# Shaping a minibinder against LolA

The target was the outer membrane lipoprotein carrier protein LolA from a Bacteroidales bacterium.

Target sequence: MMKRLFTLMLLLAAALPLAAQKDAASLKALVDSNRVSFKYTLSAKDMPQISTTGTVILDGPCYHLSTKGAEIWCDGTTKWTVDTEAKEVYIESSEGTREFMVDPTAHLDRVDGLKVSEKQVSGVYNEVTQGAAVAFKLTSIKSSPLTGGTREFFFDVSTLGDEWVITDLR

Starting minibinder: MTKLEKYRKYFDRLEKRMAKLAEEFIPDKKNPAYSSYVLRSLKYFFYLGEKAENEESYKKLFKFLFFFYLFFRDNR

A model of the two together, with the target as the first chain:
């Protein structure tokens, strides 16, 4: 009787690491093959009252991040960083790995304690350049077929007033 | 102006905004733990900015500096 219970406990313990690996792979596959949207909350692990929130839509190479007073647009070719508080736009060529706040699944190798449930994803992201850990939570996760359209993710700088400063880094 | 010079100018502008935000928080004794966190982050970013010698270094720093800027701004 004791040996059967111990064996069962061992099997359950061994299943948890494998389930976490499957969760990480499933999240990446979801983003790679679908249009995905979510809300994020990022907080300093040492000071959880210090946080920032935003929303993201990912559609293949295209994305839109919206937070208070700032947006990032990328149509797969061009990236616009829009600071609405400062009234500045920065234009770059799209290149390299997307930022953690845009695509957390591109950085799962730096995530500890990944938890995936029906309604949320959470964990701790170890940001190397800051030397600090960032707790994150993704909520309102929705998926749908890829659209292939880029116009939704375009930011038209010609609609901005004259007070805006546009810096082209391309 | 070269790409490197453009990136350096943008980095300098954003760095100045972050320094100004930090001055608003550091005199405020309401949250001294937050002030310490901000100072450590700024010192690290100023160090990396001083070490940046090329366009690729500034591109990396810009991504992280803008993130910190939003973090500081949202917790003003």
């Amino acid at each position: 009787m004791m040996k059967r219970l111990f064996t069962l406990m061992l099997l359950l313990a061994a299943a948890l690491p494998l389930a976490a690996q499957k969760d990480a792979a499933s999240l990446k596959a979801l983003v790679d093959s679908n249009r995905v949207s979510f809300k994020y909350t990022l907080s300093a692990k040492d000071m959880p009252q210090i946080s920032t929130t935003g929303t993201v839509i990912l559609d293949g190479p295209c994305y839109h991040l919206s937070t208070k007073g700032a947006e990032i647009w990328c149509d797969g070719t061009t990236k616009w960083t829009v600071d609405t508080e400062a009234k500045e736009v920065y234009i770059e060529s799209s290149e390299g790995t997307r930022e953690f706040m845009v695509d957390p699944t591109a950085h799962l190798d730096r995530v500890d304690g990944l938890k995936v449930s029906e309604k949320q994803v959470s964990g701790v992201y170890n940001e190397v350049t800051q030397g600090a850990a960032v707790a994150f939570k993704l909520t309102s996760i929705k998926s749908s077929p890829l659209t292939g359209g880029t116009r939704e993710f375009f930011f038209d700088v010609s609609t901005l007033g004259d007070e805006w400063v546009i810096t082209d880094l391309r | 102006m070269t790409k490197l010079e453009k990136y350096r100018k943008y980095f300098d502008r954003l760095e100045k905004r972050m320094a100004k935000l930090a001055e608003e928080f550091i005199p405020d004794k309401k949250n001294p733990a937050y002030s310490s966190y901000v100072l450590r982050s700024l010192k690290y970013f100023f160090y990396l900015g001083e070490k940046a010698e090329n366009e690729e270094s500034y591109k990396k720093l810009f991504k992280f500096l803008f993130f910190f800027y939003l973090f500081f701004r949202d917790n003003r």

All structures and binding outcomes here were computed predictions, untested by experiment.

## Helix 3 and its supporting contacts

With K6Y, Y34M, F67W and R76N, the binder was predicted to grip the target worse than the starting design, which remained the reference, meaning the best design so far. On helix 3, the larger W67 kept target M101, traded L42 for L65 and I72, and hydrogen-bonded to E99. However, Y6 lost a hydrogen bond to the target's D168 backbone, and N76 lost a salt bridge to target E85. Those losses may have outweighed the gains.

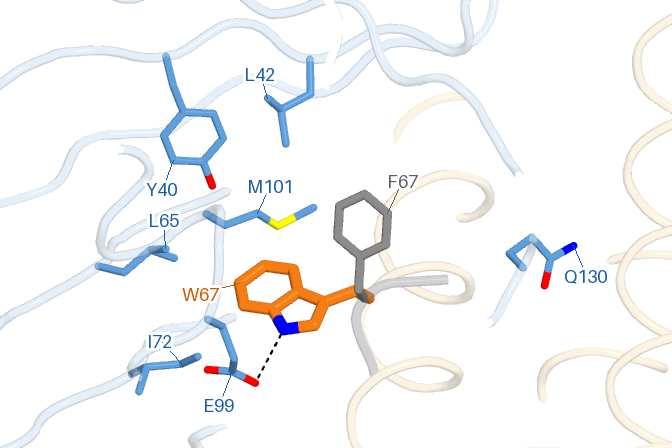
F67W near target L42, L65, I72, E99 and M101, with the old side chain gray, the new one orange and the target's residues blue. Here and below, any dashes link polar atoms that lie close in one sampled model; the discussion ignores those that don't recur across predictions.

Introduced together, K6H, Y7R and R73T were a large setback for predicted binding. In the reference, K6 and Y7 tied helix 1 to target D168, E92 and L169, while R73 formed salt bridges with target D83 and E85. The variant could not be placed reliably on LolA, so there were no new contacts to interpret.

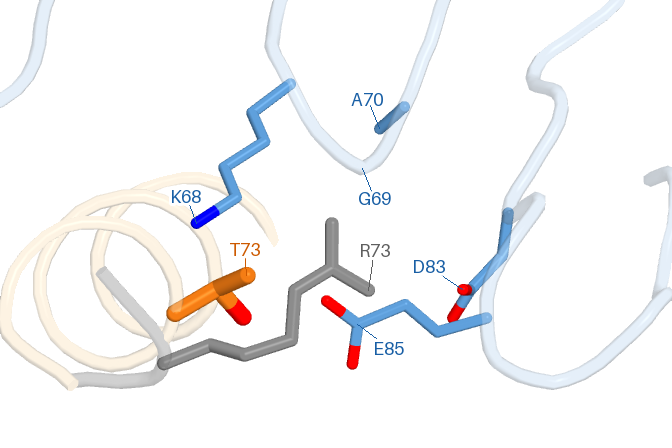
R73T beside target K68, G69, D83 and E85.

K63R, F66H and F71Q yielded a binder expected to grip about as firmly as the reference, which stayed in place. H66 lost target A70, and Q71 kept only I50 from the target patch that F71 had covered. R63 gained salt bridges to target E92 and E99, perhaps offsetting the reduced packing along helix 3.

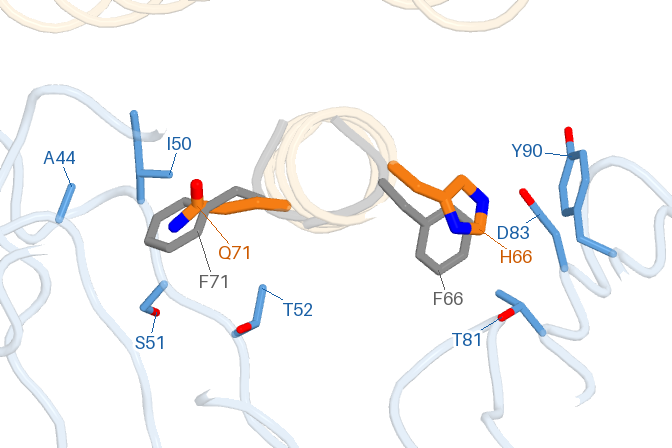
F71Q and F66H with target I50, T52 and T81.

Predicted binding strength for the K3H, F71E and R73Q variant seemed level with the reference, and it was not kept. E71 also retained only target I50, while neutral Q73 replaced arginine's salt bridges with a hydrogen bond to target E85. New hydrogen bonds from H3 to the target backbone at L169 and R170 may have compensated, along with binder R17 reaching target D83.

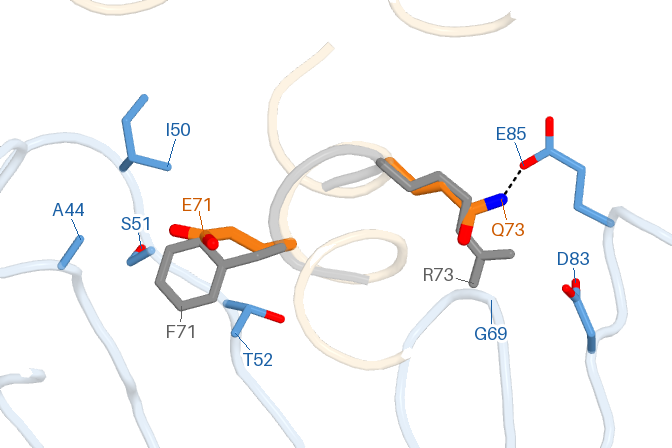
F71E and R73Q with target I50, T52, D83 and E85.

## Helix 1 and the loop after it

With K3E, Y34W and R76K, the modelled grip was worse. In the loop, W34 rested against target M47 and I50 just as tyrosine had. The cost more likely lay at the binder's ends, where E3 only grazed target R170 and K76, despite its positive charge, did not keep the salt bridge to target E85.

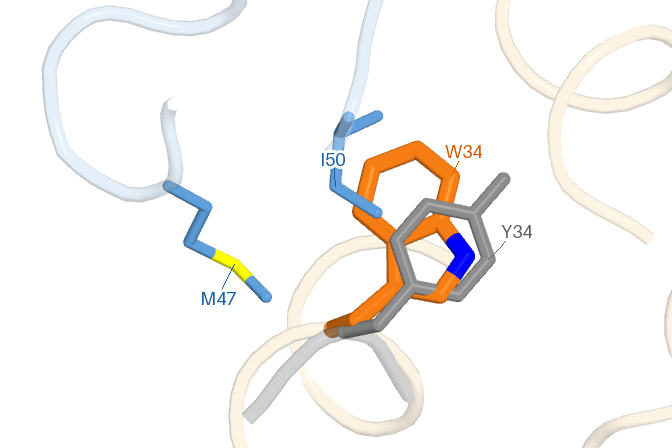
Y34W next to target M47 and I50.

The pair Y10M and P32A was an improvement for predicted binding, and this design became the reference. Y10 had leaned on target Y90, whereas the flexible, nonpolar M10 reached both Y90 and L169. Binder R17 also gained a hydrogen bond to target Y90. Position 32 had no lasting contact before or after, but removing a proline can change a loop's shape, so neither replacement could take sole credit.

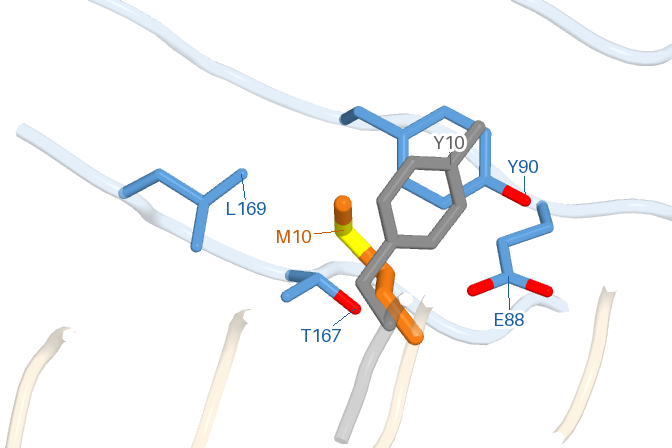
Y10M among target E88, Y90, T167 and L169.

## Around target I50 and Q130

K6Q, R17Y, F64Y and N75W produced a binder predicted to grip far less firmly than the reference. On helix 3, Y64 kept the contacts with target E127 and T129, and W75 stayed against target I50 while its backbone partner shifted from S51 to Q49. Helix 1 offered a likelier explanation: Q6 lost the bond to target D168, and Y17 turned a salt bridge with target E88 into a hydrogen bond. Both replacements removed positive charge beside acidic residues.

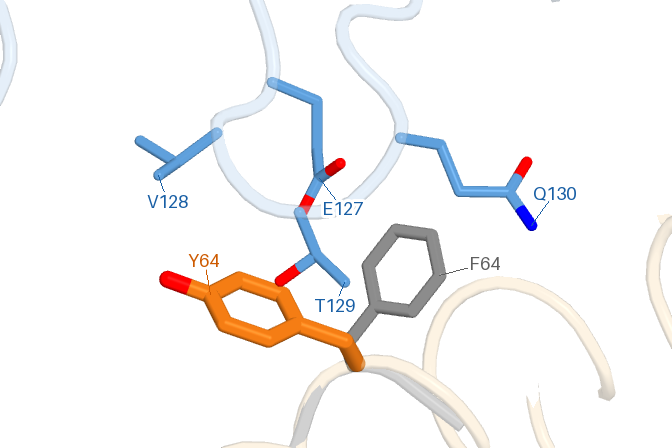
F64Y alongside target E127, T129 and Q130.

Computed binding strength with S41Q and F71M looked level with the reference, so neither was adopted here. Q41, on helix 2, hydrogen-bonded to target Q130 as serine had. M71 kept phenylalanine's target contacts, including L42, A44 and I50, and added V134, suggesting that this patch did not require a ring. Elsewhere, binder K59 lost its salt bridge to target E95.

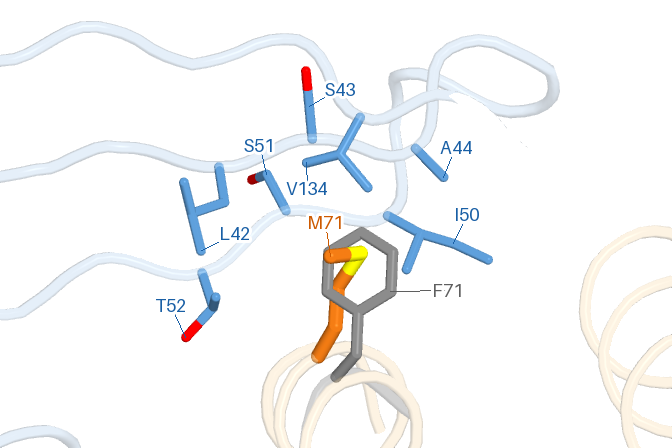
F71M among target L42, A44, I50 and V134.

With Y37P, V38T and F64K, the binder was predicted to grip better, and all three entered the reference. Y37 had lain against target A44, M47 and I50, while P37 met D46, G131 and A132. V38 had lacked a steady partner, but T38 hydrogen-bonded to target D46 through both backbone and side chain, and binder S36 bonded to it too. Proline often suits the start of a helix, where exposed backbone groups can welcome an aspartate.

On helix 3, K64 exchanged aromatic packing for a salt bridge with target E127, though it sat near the positive target R110. Either site, or both, could have supplied the gain.

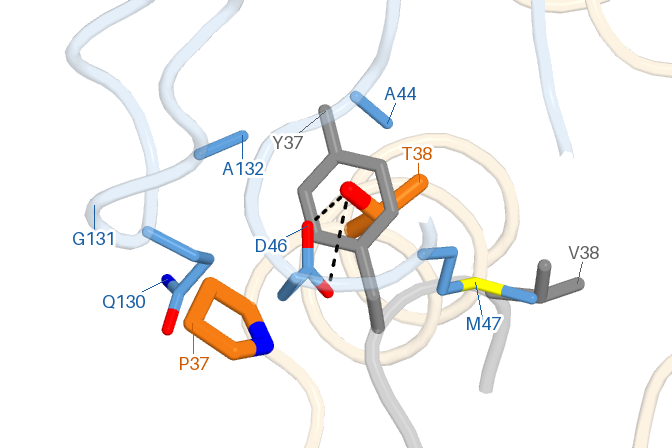
Y37P and V38T near target D46, M47, G131 and A132, with the old binder superimposed on the new pose.

## Charged and nonpolar contacts along helix 3

Introduced into this binder, M10R, K64L and R73L were neutral for predicted binding and were not kept. The leucines gave up salt bridges to target E127, D83 and E85, although L73 still touched target G69 and E85. New charge pairs may have balanced this: binder R10 reached target E92 while keeping methionine's packing, and binder R17 reached target D83.

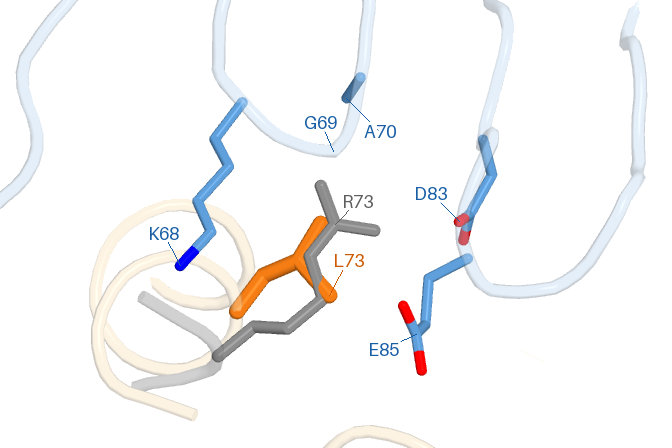
R73L beside target G69, D83 and E85.

A22I, F25A, L39I and F71M yielded a firmer predicted grip, making this the new reference. The direct contacts did not explain why. I22 stayed off the target, A25 largely withdrew from target I50, and I39 and M71 kept their predecessors' partners. Binder I26 newly met target M47, and binder F67 met target F100, hinting at repacking. F71M had already appeared in a neutral trial, so it could not simply be credited.

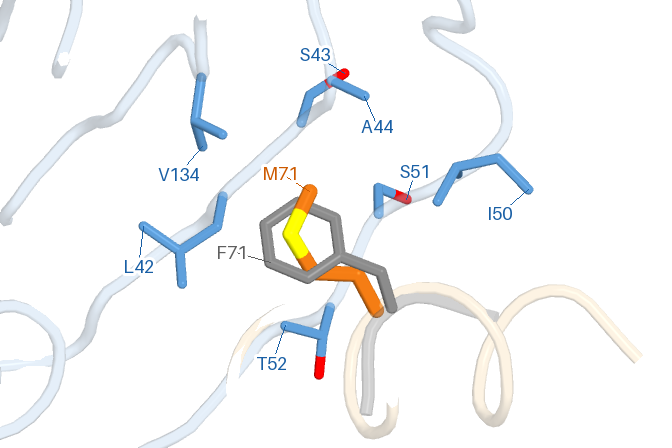
F71M with target L42, I50, T52 and V134.

Modelled binding strength for the R73L and N75F variant seemed level with the reference, which was retained. F75 touched target Q49 and I50 as asparagine had. L73 lost arginine's salt bridges and its hydrogen bonds to the target backbone, but binder R17 again picked up target D83, possibly softening the loss.

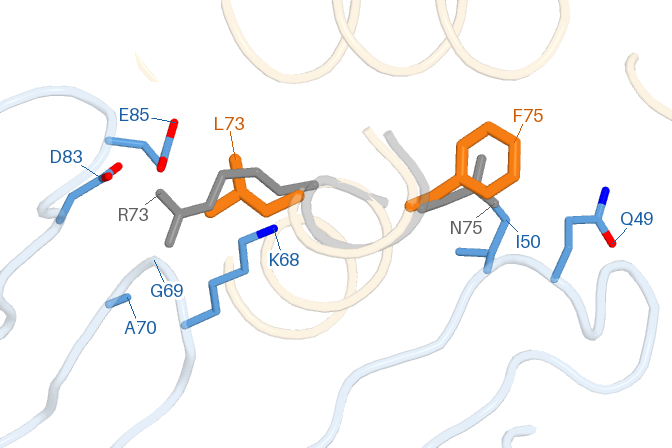
R73L and N75F with target Q49, I50, D83 and E85.

## Helix 2 and the target loops

With R17W, P37E and Y44F, the binder was expected to grip worse. Uncharged W17 lost the salt bridge to target E88, and F44 lost tyrosine's contacts with target T129 and Q130. E37 bonded to target D46 through its backbone, but proline's packing disappeared, as did binder S36's hold on D46. Any of these losses could have contributed.

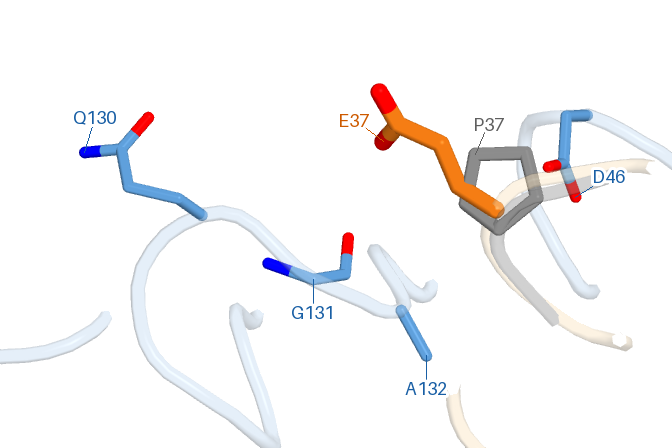
P37E near target D46, G131 and A132.

Together, I26V, S41Q, Y44I and R76V were a neutral change for predicted binding and were left behind. The shorter V26 only brushed target M47, and Q41 traded a bond to the target's Q130 backbone for contact with V128. I44 and V76 lost their target partners, suggesting that neither Y44 nor R76 was essential here. Binder N75 gained a bond to the target's S51 backbone.

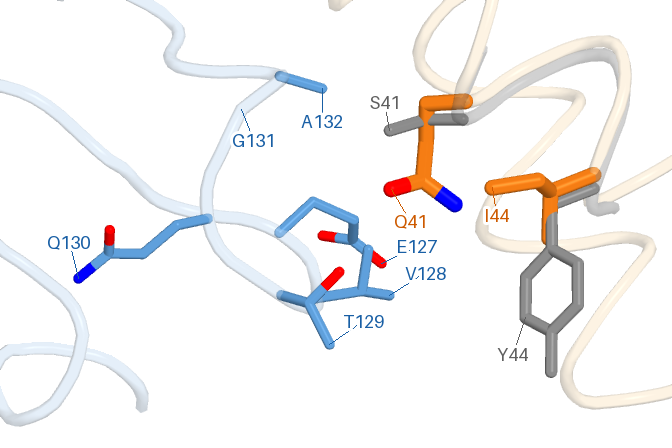
S41Q and Y44I beside target V128, T129 and Q130.

## The nonpolar patch under helix 3

K6N, F68H, L70Q and M71Y gave a binder modelled to grip less firmly than the reference. H68 lost target E127 and V134, and Q70 left target M101 while hydrogen-bonding to T67. Y71 bonded to the target backbone at A44 and I50 but lost L42 and V134. The new polar bonds may not have repaid the lost hydrophobic packing, although N6 also gave up the bond to target D168.

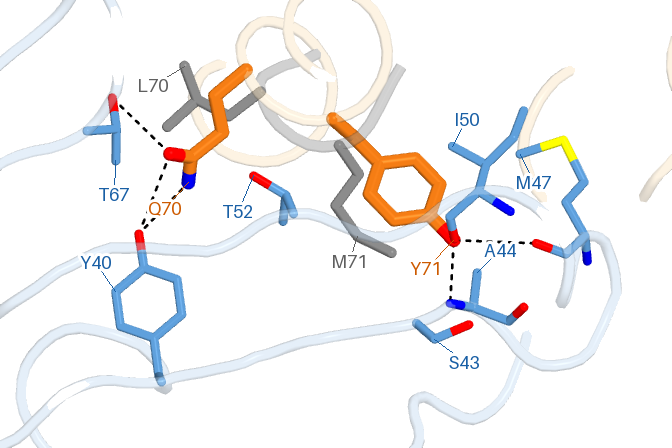
M71Y and L70Q among target A44, I50, T52 and T67.

## The target's Q130 loop

Predicted binding strength for S41Q, K63D and N75F appeared level with the reference. Q41 kept serine's bond to the target's Q130 backbone and also reached E127, T129 and A132. D63 turned a like-charge encounter with target K79 into a salt bridge, but sat near the acidic target E92 and E99, perhaps cancelling the benefit. F75 kept asparagine's partners.

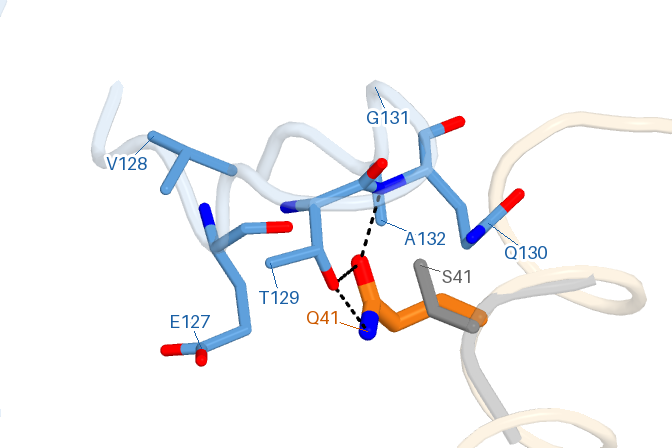
S41Q alongside target E127, T129, Q130 and A132.

With R40K and S41Q, the predicted grip was about the same as the reference's. Q41 again spread across the target loop, while K40 lost arginine's hydrogen bond to target Q130. The effects may have cancelled, or these loop contacts may have mattered little.

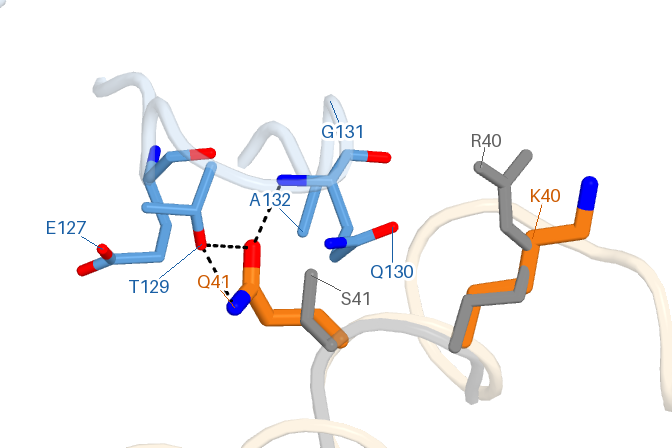
S41Q and R40K near target T129, Q130 and A132.

Introduced into the reference, I39V, R40Q, S41D and Y44F were neutral for computed binding. D41 kept the bond to the target's Q130 backbone and added one at A132. Meanwhile, Q40 touched target Q130 without arginine's hydrogen bond, V39 drew back from target M47, and F44 only skimmed target T129 and Q130. Helix 2 seemed able to trade such contacts at little cost.

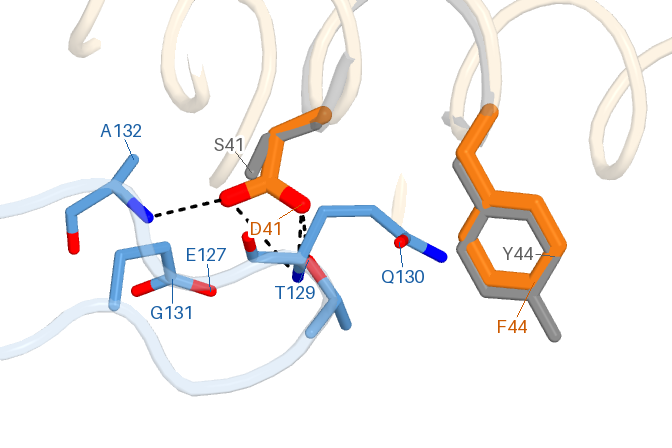
S41D and Y44F with target T129, Q130 and A132.

## The interface as a whole

The best design carried Y10M, A22I, F25A, P32A, Y37P, V38T, L39I, F64K and F71M. It was predicted to bind far better than the starting design, with a confidently modelled interface.

Final minibinder: MTKLEKYRKMFDRLEKRMAKLIEEAIPDKKNAAYSSPTIRSLKYFFYLGEKAENEESYKKLFKKLFFFYLMFRDNR

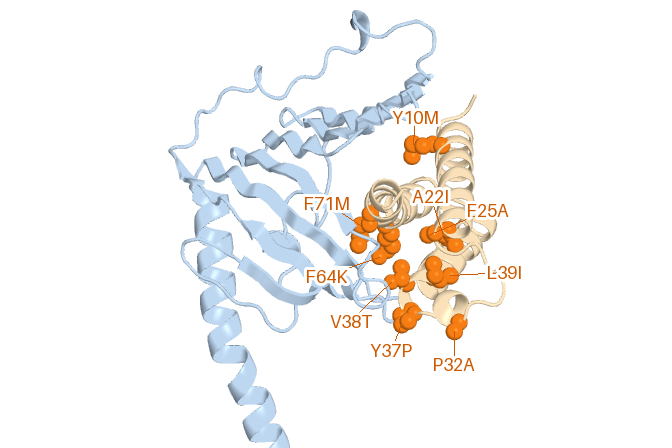
The whole final complex, with the target pale blue, the binder pale orange and side chains that differ from the start as orange spheres.

The predictions favored a nonpolar center on binder helix 3, with F67, F68, L70 and M71 covering target L42, I50, M101 and V134. At the start of helix 2, they favored P37 flanked by the small hydrogen-bonding S36 and T38 at target D46, in combination with a positive K64 facing target E127. On helix 1, they favored a flexible M10 against target Y90 and L169, with positive K6 and R17 near target D168 and E88.

Because replacements always came in groups, the warnings were tentative. Every trial that replaced binder K6 or made R17 aromatic had weaker predicted binding, as did those containing Y7R, F67W, P37E or polar replacements at both 68 and 70. Binder positions 41 and 63 were forgiving, and 71 and 73 tolerated several side chains in some combinations. Extra contacts with the target's Q130 loop did not reliably improve predicted binding.